# Fitting a helical minibinder to an Anaerolineae effector-associated domain-containing protein

This site poses a problem of mixed chemistry: leucines, isoleucines and aromatic rings that favor burial lie among glutamates, lysines and arginines that favor water. A binder has to cover the greasy surface without stranding the charges. The target is an effector-associated domain-containing protein from Anaerolineae, possibly just one domain of it, and the binder is a 67-residue miniprotein with two helices.

Target sequence: MSQPAYHIRAIRKLLTAAFETDEGLRQFCTDFPELRPVTERFSSGMGKDQMIQRLIEYCESKVLTMRLLELVEEDNPAAYAKFETEIFGKTPAKPSLPSVNPNVVGDENEFLQKLITEKTRYLQTLQLQAAKFGISVPVHIAIEIEDLEKEIANLKQQLAEKR

Starting binder: SEEEIRRIIHEILKIIEMIIFLVRRFIRRQKKKGLSEEEIRDALEDISEQMDRLDEALRALREALSQ

Predicted starting complex, target first:
């Protein structure tokens, strides 16, 4: 892979900017069950920069980095927006006028549905292979795929009702 | 090697997480404000790029397992 999908340095900058205090960062990690276990890795007297490093390491190890970004965006959308381009190395989608062809949205949702269904099958196969090497597929990934399939189906139904 | 296989599996899981993230972001943004045709193309291109990475990683896993 010639280019990383995201840049850890930019994520560190985001977390530094999004949380002013050690206490705020600790509370954030405590508030979200996916992140709560990282608080066991914060020692007494650990500064904010060290806590951020532990959080990043935890998320990278547990495959939670994208979920972390979603939670930070919910908590502090302004900070997230400032760093999104640097994190992903691409220009964010420009603000634009509403789509002039709403029917294109329906076709994209069908494409996404098929793609997610196929990846659910790959995930199941991957879980069997990973077990041989002591690796569990993180439960949140399996749950997120199932939820996403439902969300895509609901969006398709809403668009069909408007037509 | 076992270590190499573990690294490839971990990479595959990270790619899957990225795909999930991109699809959820697309759905969320379409629901809240709608997306232009250019924004839809860009989102689908990003997702397709990660799908290509996944295919490459799955090929690498199969090769490593055959050793």
């Amino acid at each position: 892979m010639s280019q990383p999908a995201y840049h850890i340095r930019a994520i560190r900058k985001l977390l530094t900017a999004a949380f002013e205090t050690d206490e705020g960062l600790r509370q954030f990690c405590t508030d979200f069950p996916e992140l709560r276990p990282v608080t066991e890795r914060f020692s007494s007297g650990m500064g904010k920069d060290q806590m951020i490093q532990r959080l990043i390491e935890y998320c990278e190890s547990k495959v939670l980095t994208m979920r972390l970004l979603e939670l930070v965006e919910e908590d502090n959308p302004a900070a997230y927006a400032k760093f999104e381009t640097e994190i992903f190395g691409k220009t964010p989608a420009k603000p634009s006028l509403p789509s002039v062809n709403p029917n294109v949205v329906g076709d994209e949702n069908e494409f996404l549905q098929k793609l997610i269904t196929e990846k659910t099958r790959y995930l199941q196969t991957l879980q069997l292979q990973a077990a041989k090497f002591g690796i569990s597929v993180p439960v949140h990934i399996a749950i997120e795929i199932e939820d996403l399939e439902k969300e895509i189906a609901n969006l398709k139904q809403q668009l069909a009702e408007k037509r | 090697s076992e270590e190499e296989i573990r690294r490839i599996i971990h990479e595959i899981l990270k790619i899957i997480e990225m795909i999930i993230f991109l699809v959820r972001r697309f759905i969320r943004r379409q629901k809240k404000k709608g997306l232009s045709e250019e924004e839809i193309r860009d989102a689908l291109e990003d997702i397709s790029e990660q799908m290509d990475r996944l295919d490459e990683a799955l090929r690498a896993l199969r090769e490593a397992l055959s050793q």

Every structure and effect here is computed, with predicted interfaces standing in for measurements. Each mutant is built on, and compared with, the best design so far, called the working design. Substitutions are always in the binder.

## E17M and I40W

Binder E17, in the first helix, lies against target V63, L64 and M66 and hydrogen-bonds to the backbone of T65, M66 and R67. Binder I40, in the second helix, rests on target E108.

The predicted call is much weaker binding. M17 keeps only target V63, W40 finds no steady partner, and the binder shifts, losing contacts with target F133 and I135. Methionine cannot replace those hydrogen bonds, but the bulky tryptophan could also be responsible.

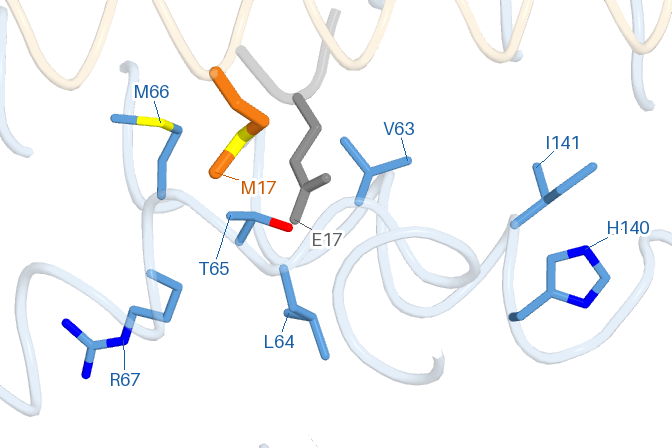
E17M beside target V63 to R67, with the old side chain gray, the new one orange and target residues blue. In every panel, a dashed line is a polar contact in that particular model; the text goes by what most predictions agree on, which may be fewer bonds.

## I5Y and H10Y

Binder I5 rests on target F133, while binder H10 touches target S61 and hydrogen-bonds to the backbone of E60.

This pair leaves predicted binding about the same. Y5 only grazes target F133, while Y10 preserves the hydrogen bond and lies against target E60 and V63. Tyrosine, like histidine, offers a ring with a donor, which may explain the tolerance. The working design stays unchanged.

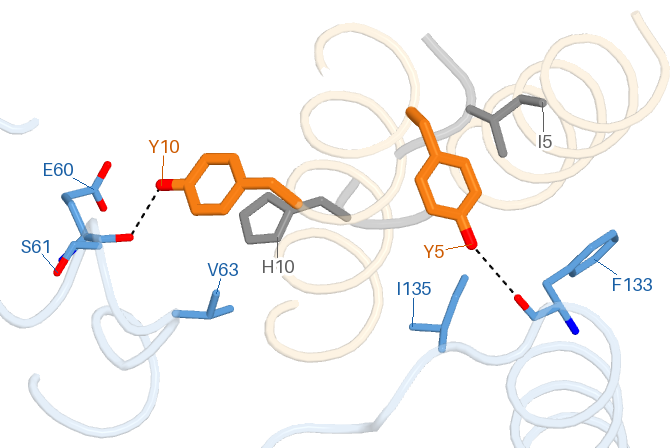
H10Y and I5Y with target E60, S61, V63 and F133.

## E2D and R29F

Binder E2 brushes target F133, and binder R29 forms a salt bridge with target E84.

Swap in both and the modelled binder ends up far weaker. D2 settles against target F133, but F29 loses the bridge and merely skims target E73. A nonpolar ring probably suits this acidic patch poorly, though its effect is not isolated.

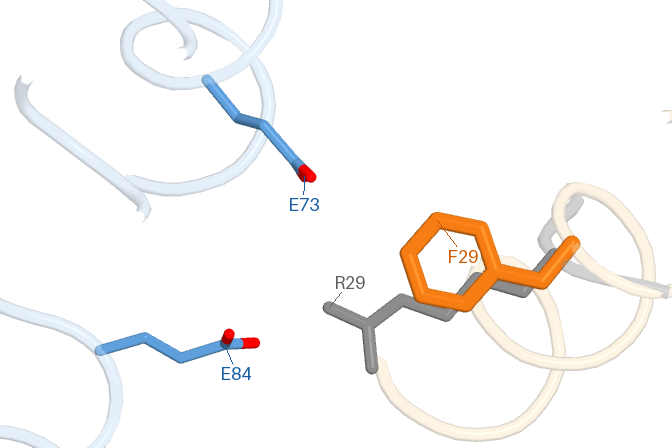
R29F with target E73 and E84.

## E17G and R29K

Binder E17 hydrogen-bonds to the target backbone at T65 to R67, and binder R29 pairs with target E84.

This mutant is expected to be much less able to bind. G17 scarcely reaches target M66, and K29 has no lasting contact. Glycine tends to destabilize helices, and lysine keeps arginine's charge with less reach, so either may contribute.

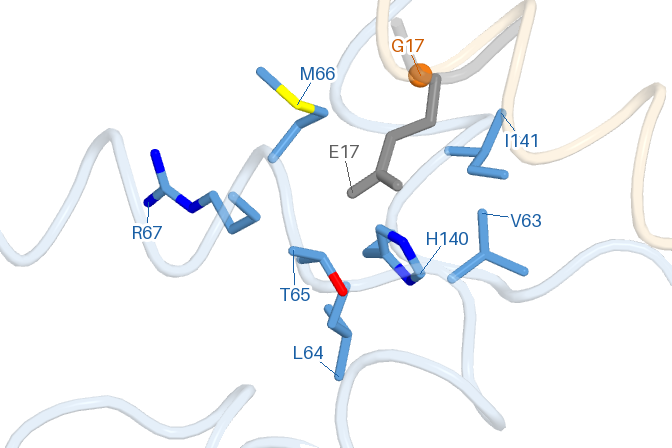
E17G with target V63 to R67, H140 and I141.

## E11L and E17D

Binder E11 has no steady target partner, whereas binder E17 has its backbone partners at target T65 to R67.

Should these substitutions be made, predicted recognition deteriorates. L11 also stays out of contact. D17 touches target V63 and M66 but loses the hydrogen bonds and sits near target E144. The shorter acid plausibly suffers repulsion without compensation.

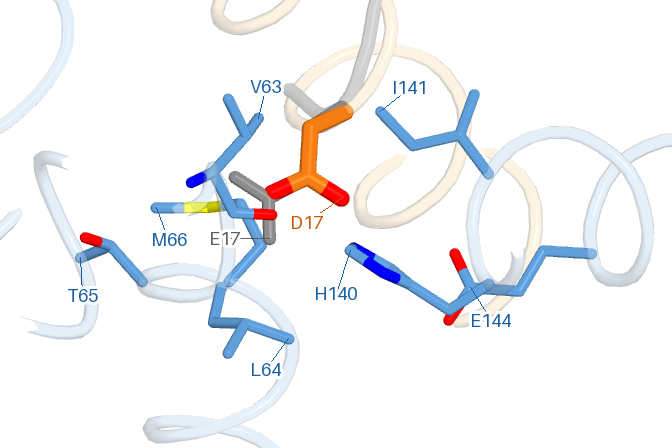
E17D with target V63 to M66 and E144.

## R28N and E39L

Binder R28 makes a salt bridge with target E73, and binder E39 hydrogen-bonds to target S96.

Here the prediction is a large drop in binding. Neither new residue holds a contact, and the binder moves, giving up distant contacts with target L126, F133 and I135. The lost polar links may have helped set its position.

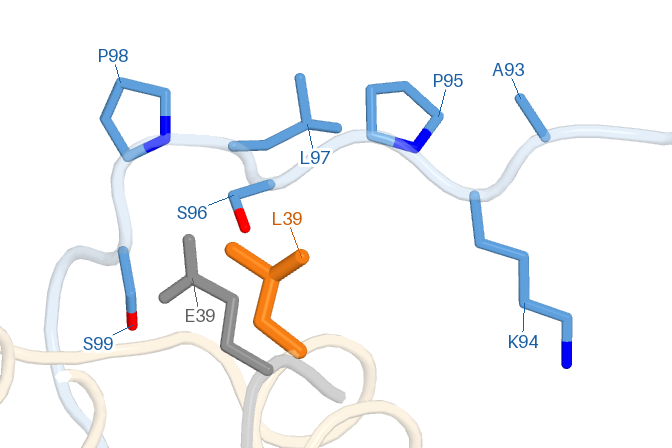
E39L with target A93 to S99.

## I16V and R24D

Binder I16 lightly touches target L123, L126, I141 and I145. Binder R24 bridges to target E70 and lies on L148, although it is close to the target's positive R67.

These substitutions hurt modelled binding. V16 only grazes target I141, and D24 places a negative charge beside target E70. Turning attraction into repulsion is the likelier cause, though the smaller valine may add to it.

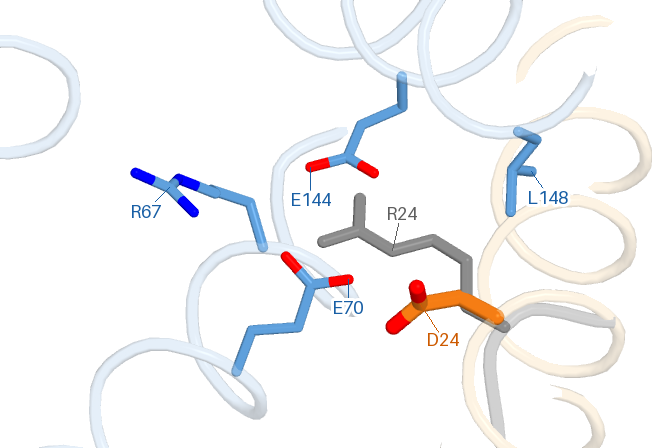
R24D with target R67, E70, E144 and L148.

## F26Y and K31I

Binder F26 sits against target E108 and L112, and binder K31 against target L155.

With these in place, the binder is predicted to be far weaker. Both positions lose their contacts, and the binder shifts, releasing target F133 and I135. Tyrosine's hydroxyl may be awkward to bury, or the shorter, branched isoleucine may fit poorly.

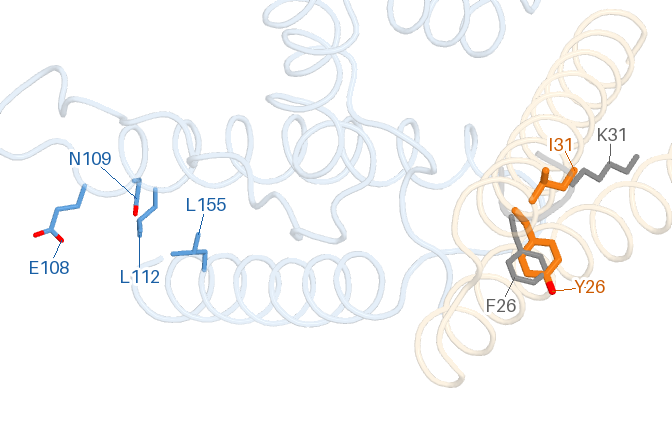
F26Y and K31I with target E108, L112 and L155.

## I20Y and F21D

Binder I20 nestles against target E144, I145 and L148. Binder F21 covers target M66, E70 and F88.

The mutant is expected to bind far less well. Its placement is too uncertain to assign contacts. Tyrosine could crowd position 20, while aspartate would replace a packed ring with an acid near target E70.

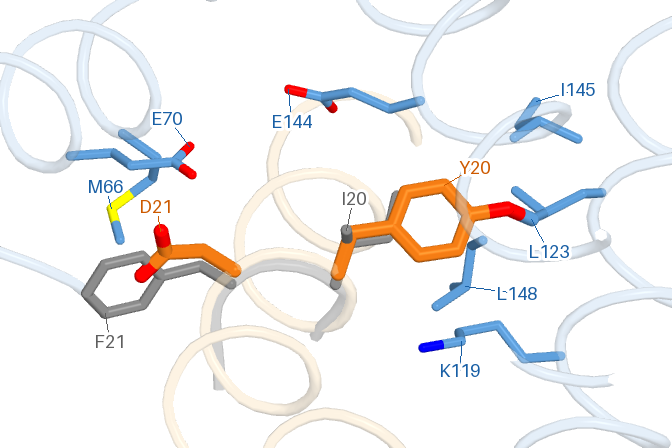
I20Y and F21D with target M66, E70, E144, I145 and L148.

## I5M and L65M

Binder I5 and L65 both touch target F133, and binder L65 also meets target Q129.

Should both become methionine, computed recognition continues much as before. M5 keeps target F133, while M65 retains only Q129. This edge seems to accept flexible nonpolar side chains. The starting sequence remains the working design.

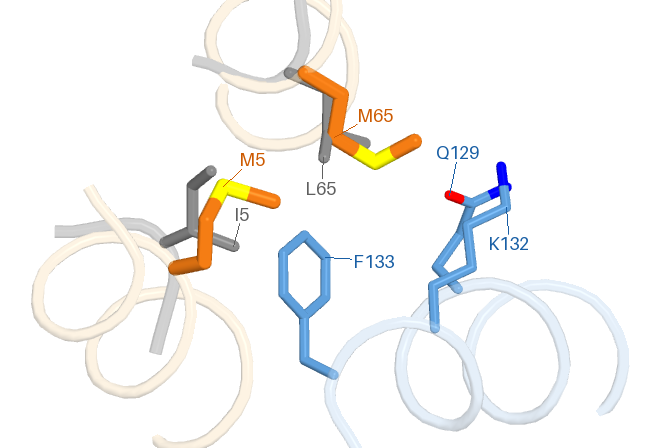
L65M and I5M with target Q129, K132 and F133.

## M18A and E37Q

Binder M18 reaches among target A5, Y6, M66 and F88. Binder E37 just brushes target S99.

The predicted result is much poorer binding. A18 only skims target A5 and M66, and Q37 has no steady partner. Emptying methionine's hydrophobic niche is the more plausible cause, given how little E37 touches.

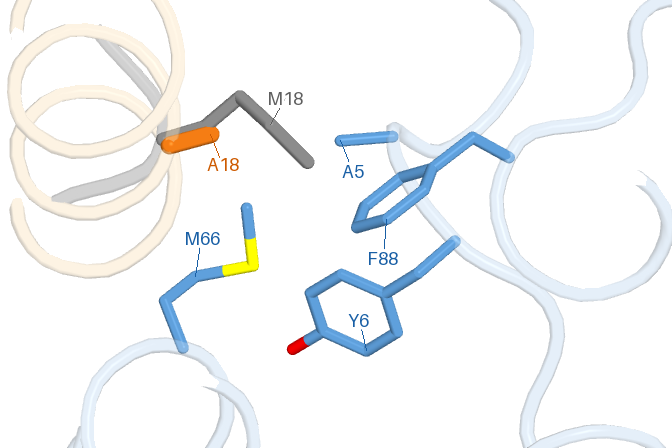
M18A with target A5, Y6, M66 and F88.

## E17A and L58K

Binder E17 packs and hydrogen-bonds along target V63 to R67, while binder L58 leans on target Y122.

This pair helps predicted binding and enters the working design. A17 only grazes target V63 and M66, and K58 stays on Y122. Binder I12 and I16 gain contact with target Y122, and binder V23 with target I116.

So E17's hydrogen bonds are dispensable in this setting. Alanine may let the helix settle, lacking methionine's bulk, glycine's flexibility and aspartate's charge. But every change at 17 comes with a second substitution, and K58 could supply the gain.

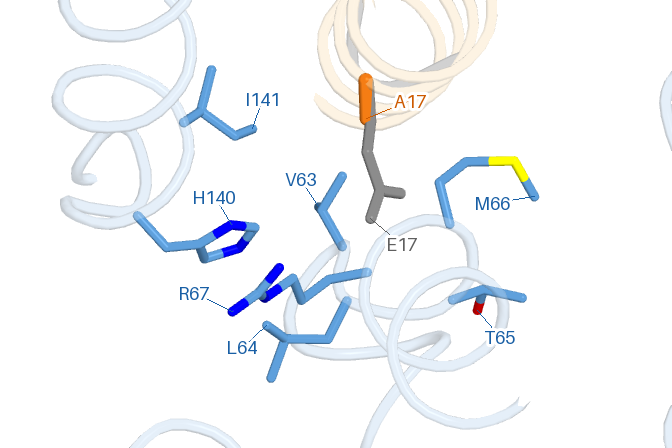
E17A with target V63 to R67, H140 and I141.

## R25K and E37Y

Binder R25 pairs with target E84, and binder E37 now touches target V105.

Swap these in and modelled binding roughly matches the working design, which is retained. K25 keeps the bridge and Y37 keeps the V105 contact. Binder R29 loses its own bridge to target E84, suggesting that this link is not essential and may not fully explain the earlier losses with R29 substitutions.

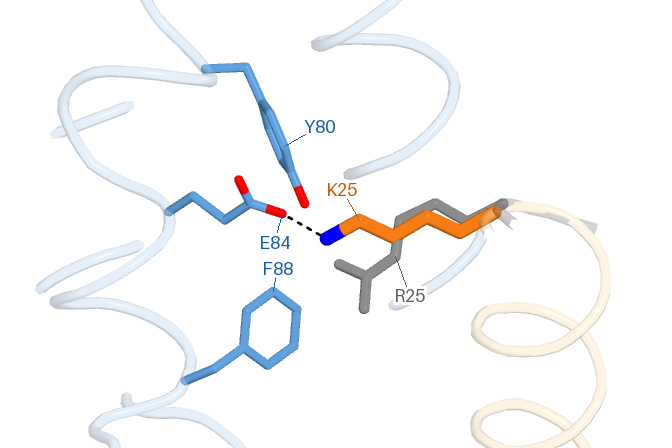
R25K with target Y80, E84 and F88.

## I12V and R53M

Binder I12 rests on target Y122, and binder R53 grazes target A5.

This mutant is predicted to be much less able to bind. It docks differently, with V12 on target L123 and L126 and M53 brushing target T120 and Q124. The small original contacts do not readily explain so large a change.

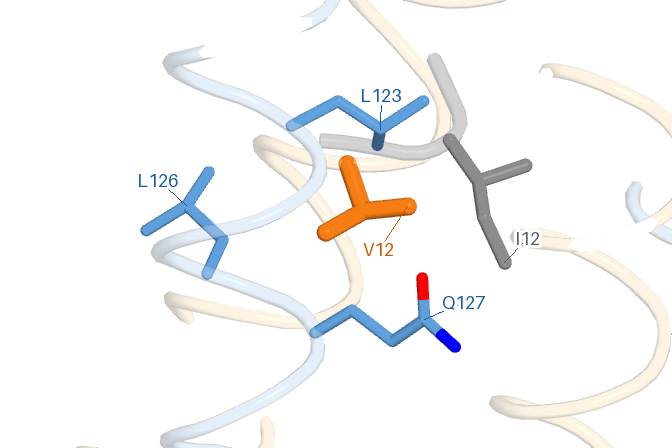
I12V with target L123, L126 and Q127, the old binder laid onto the new pose.

## R6K and R53N

Binder R6 hydrogen-bonds to the backbone of target F133 and lies along I135. Binder R53 sits lightly against target A5.

Should both be changed, predicted recognition falls sharply. K6 loses its partners, N53 meets target T120, and the binder shifts, pulling its I9 off target L126 and A130. Lysine may be unable to reproduce arginine's hold. However, both mutants that replace R53 move, so that residue may matter more than its contact suggests.

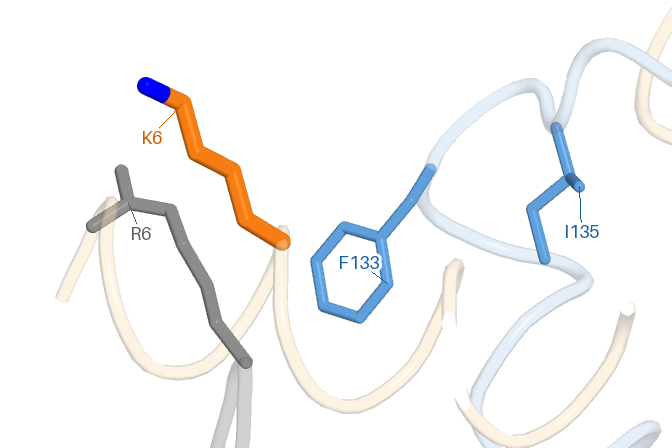
R6K with target F133 and I135.

## M51Q and K58R

In the second helix, binder M51 touches target L115, and binder K58 touches target Y122.

The predicted call is stronger binding, and both substitutions join the working design. Q51 keeps target L115 and adds a hydrogen bond to K119. R58 keeps target Y122 and adds a salt bridge to E118. Each appears to suit this mixed surface by packing with its stem and bonding with its tip, though their shares cannot be separated.

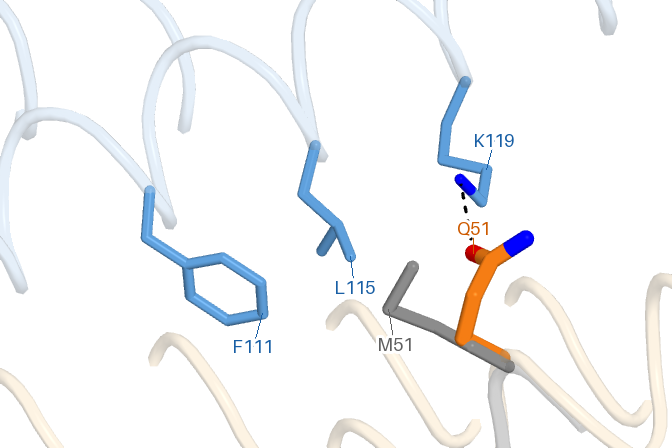
M51Q with target F111, L115 and K119.

## K14A and F21I

Binder K14 forms a salt bridge with target E60, and binder F21 contacts target M66, E70 and F88.

This pair weakens modelled binding. A14 loses the bridge and only brushes target Y6, V63 and M66, while I21 no longer reaches target F88. Binder H10 also loses its hydrogen bond to target E60. Both the missing charge and the smaller nonpolar surface may count.

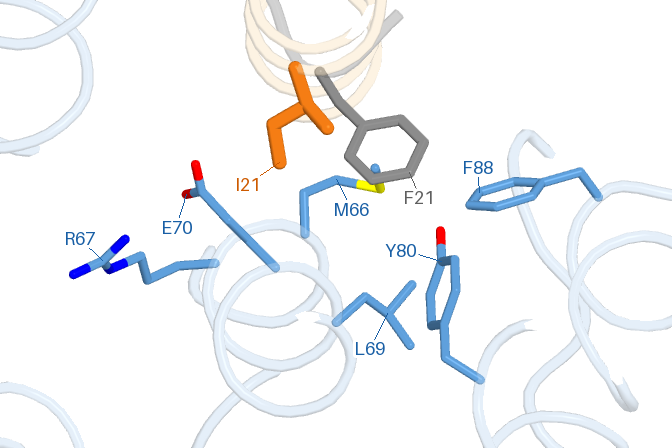
F21I with target M66, E70 and F88.

## The final design

The best design carries E17A, M51Q and L58R, the last by way of lysine. It is predicted to bind far better than the start, with a confidently modelled interface.

Final binder: SEEEIRRIIHEILKIIAMIIFLVRRFIRRQKKKGLSEEEIRDALEDISEQQDRLDEARRALREALSQ

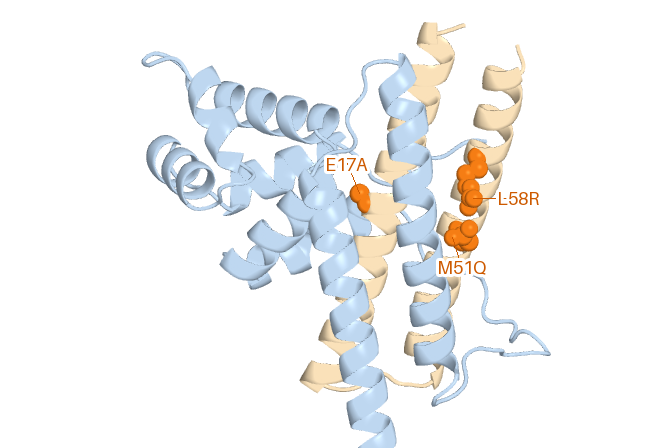
The final complex, with the target pale blue, the binder pale orange and side chains that differ from the start as orange spheres.

## What this target wants

Because substitutions come in pairs, preferences at single positions remain inferences. The predictions favor a first helix with a continuous nonpolar face: binder I9 and L13 near target L126, M18 and F21 against target M66 and F88, I20 and V23 against target L148, and F26 on target L112.

Around that face, they favor positive side chains opposite the target's acids, with binder K14 at E60, R24 at E70, R28 at E73 and either arginine or lysine at 25 facing E84. Binder R6 is worth keeping for the backbone of target F133, and so, less explicably, is R53. Alanine is accommodated at 17. On the second helix, the predictions favor long side chains with polar tips: Q51 for target L115 and K119, and R58 for target E118 and Y122.

Binder positions 5, 10, 37 and 65 tolerate some variation. The predictions argue against shrinking M18 or F21, putting glycine at 17, or placing aspartate beside target E70 or E144.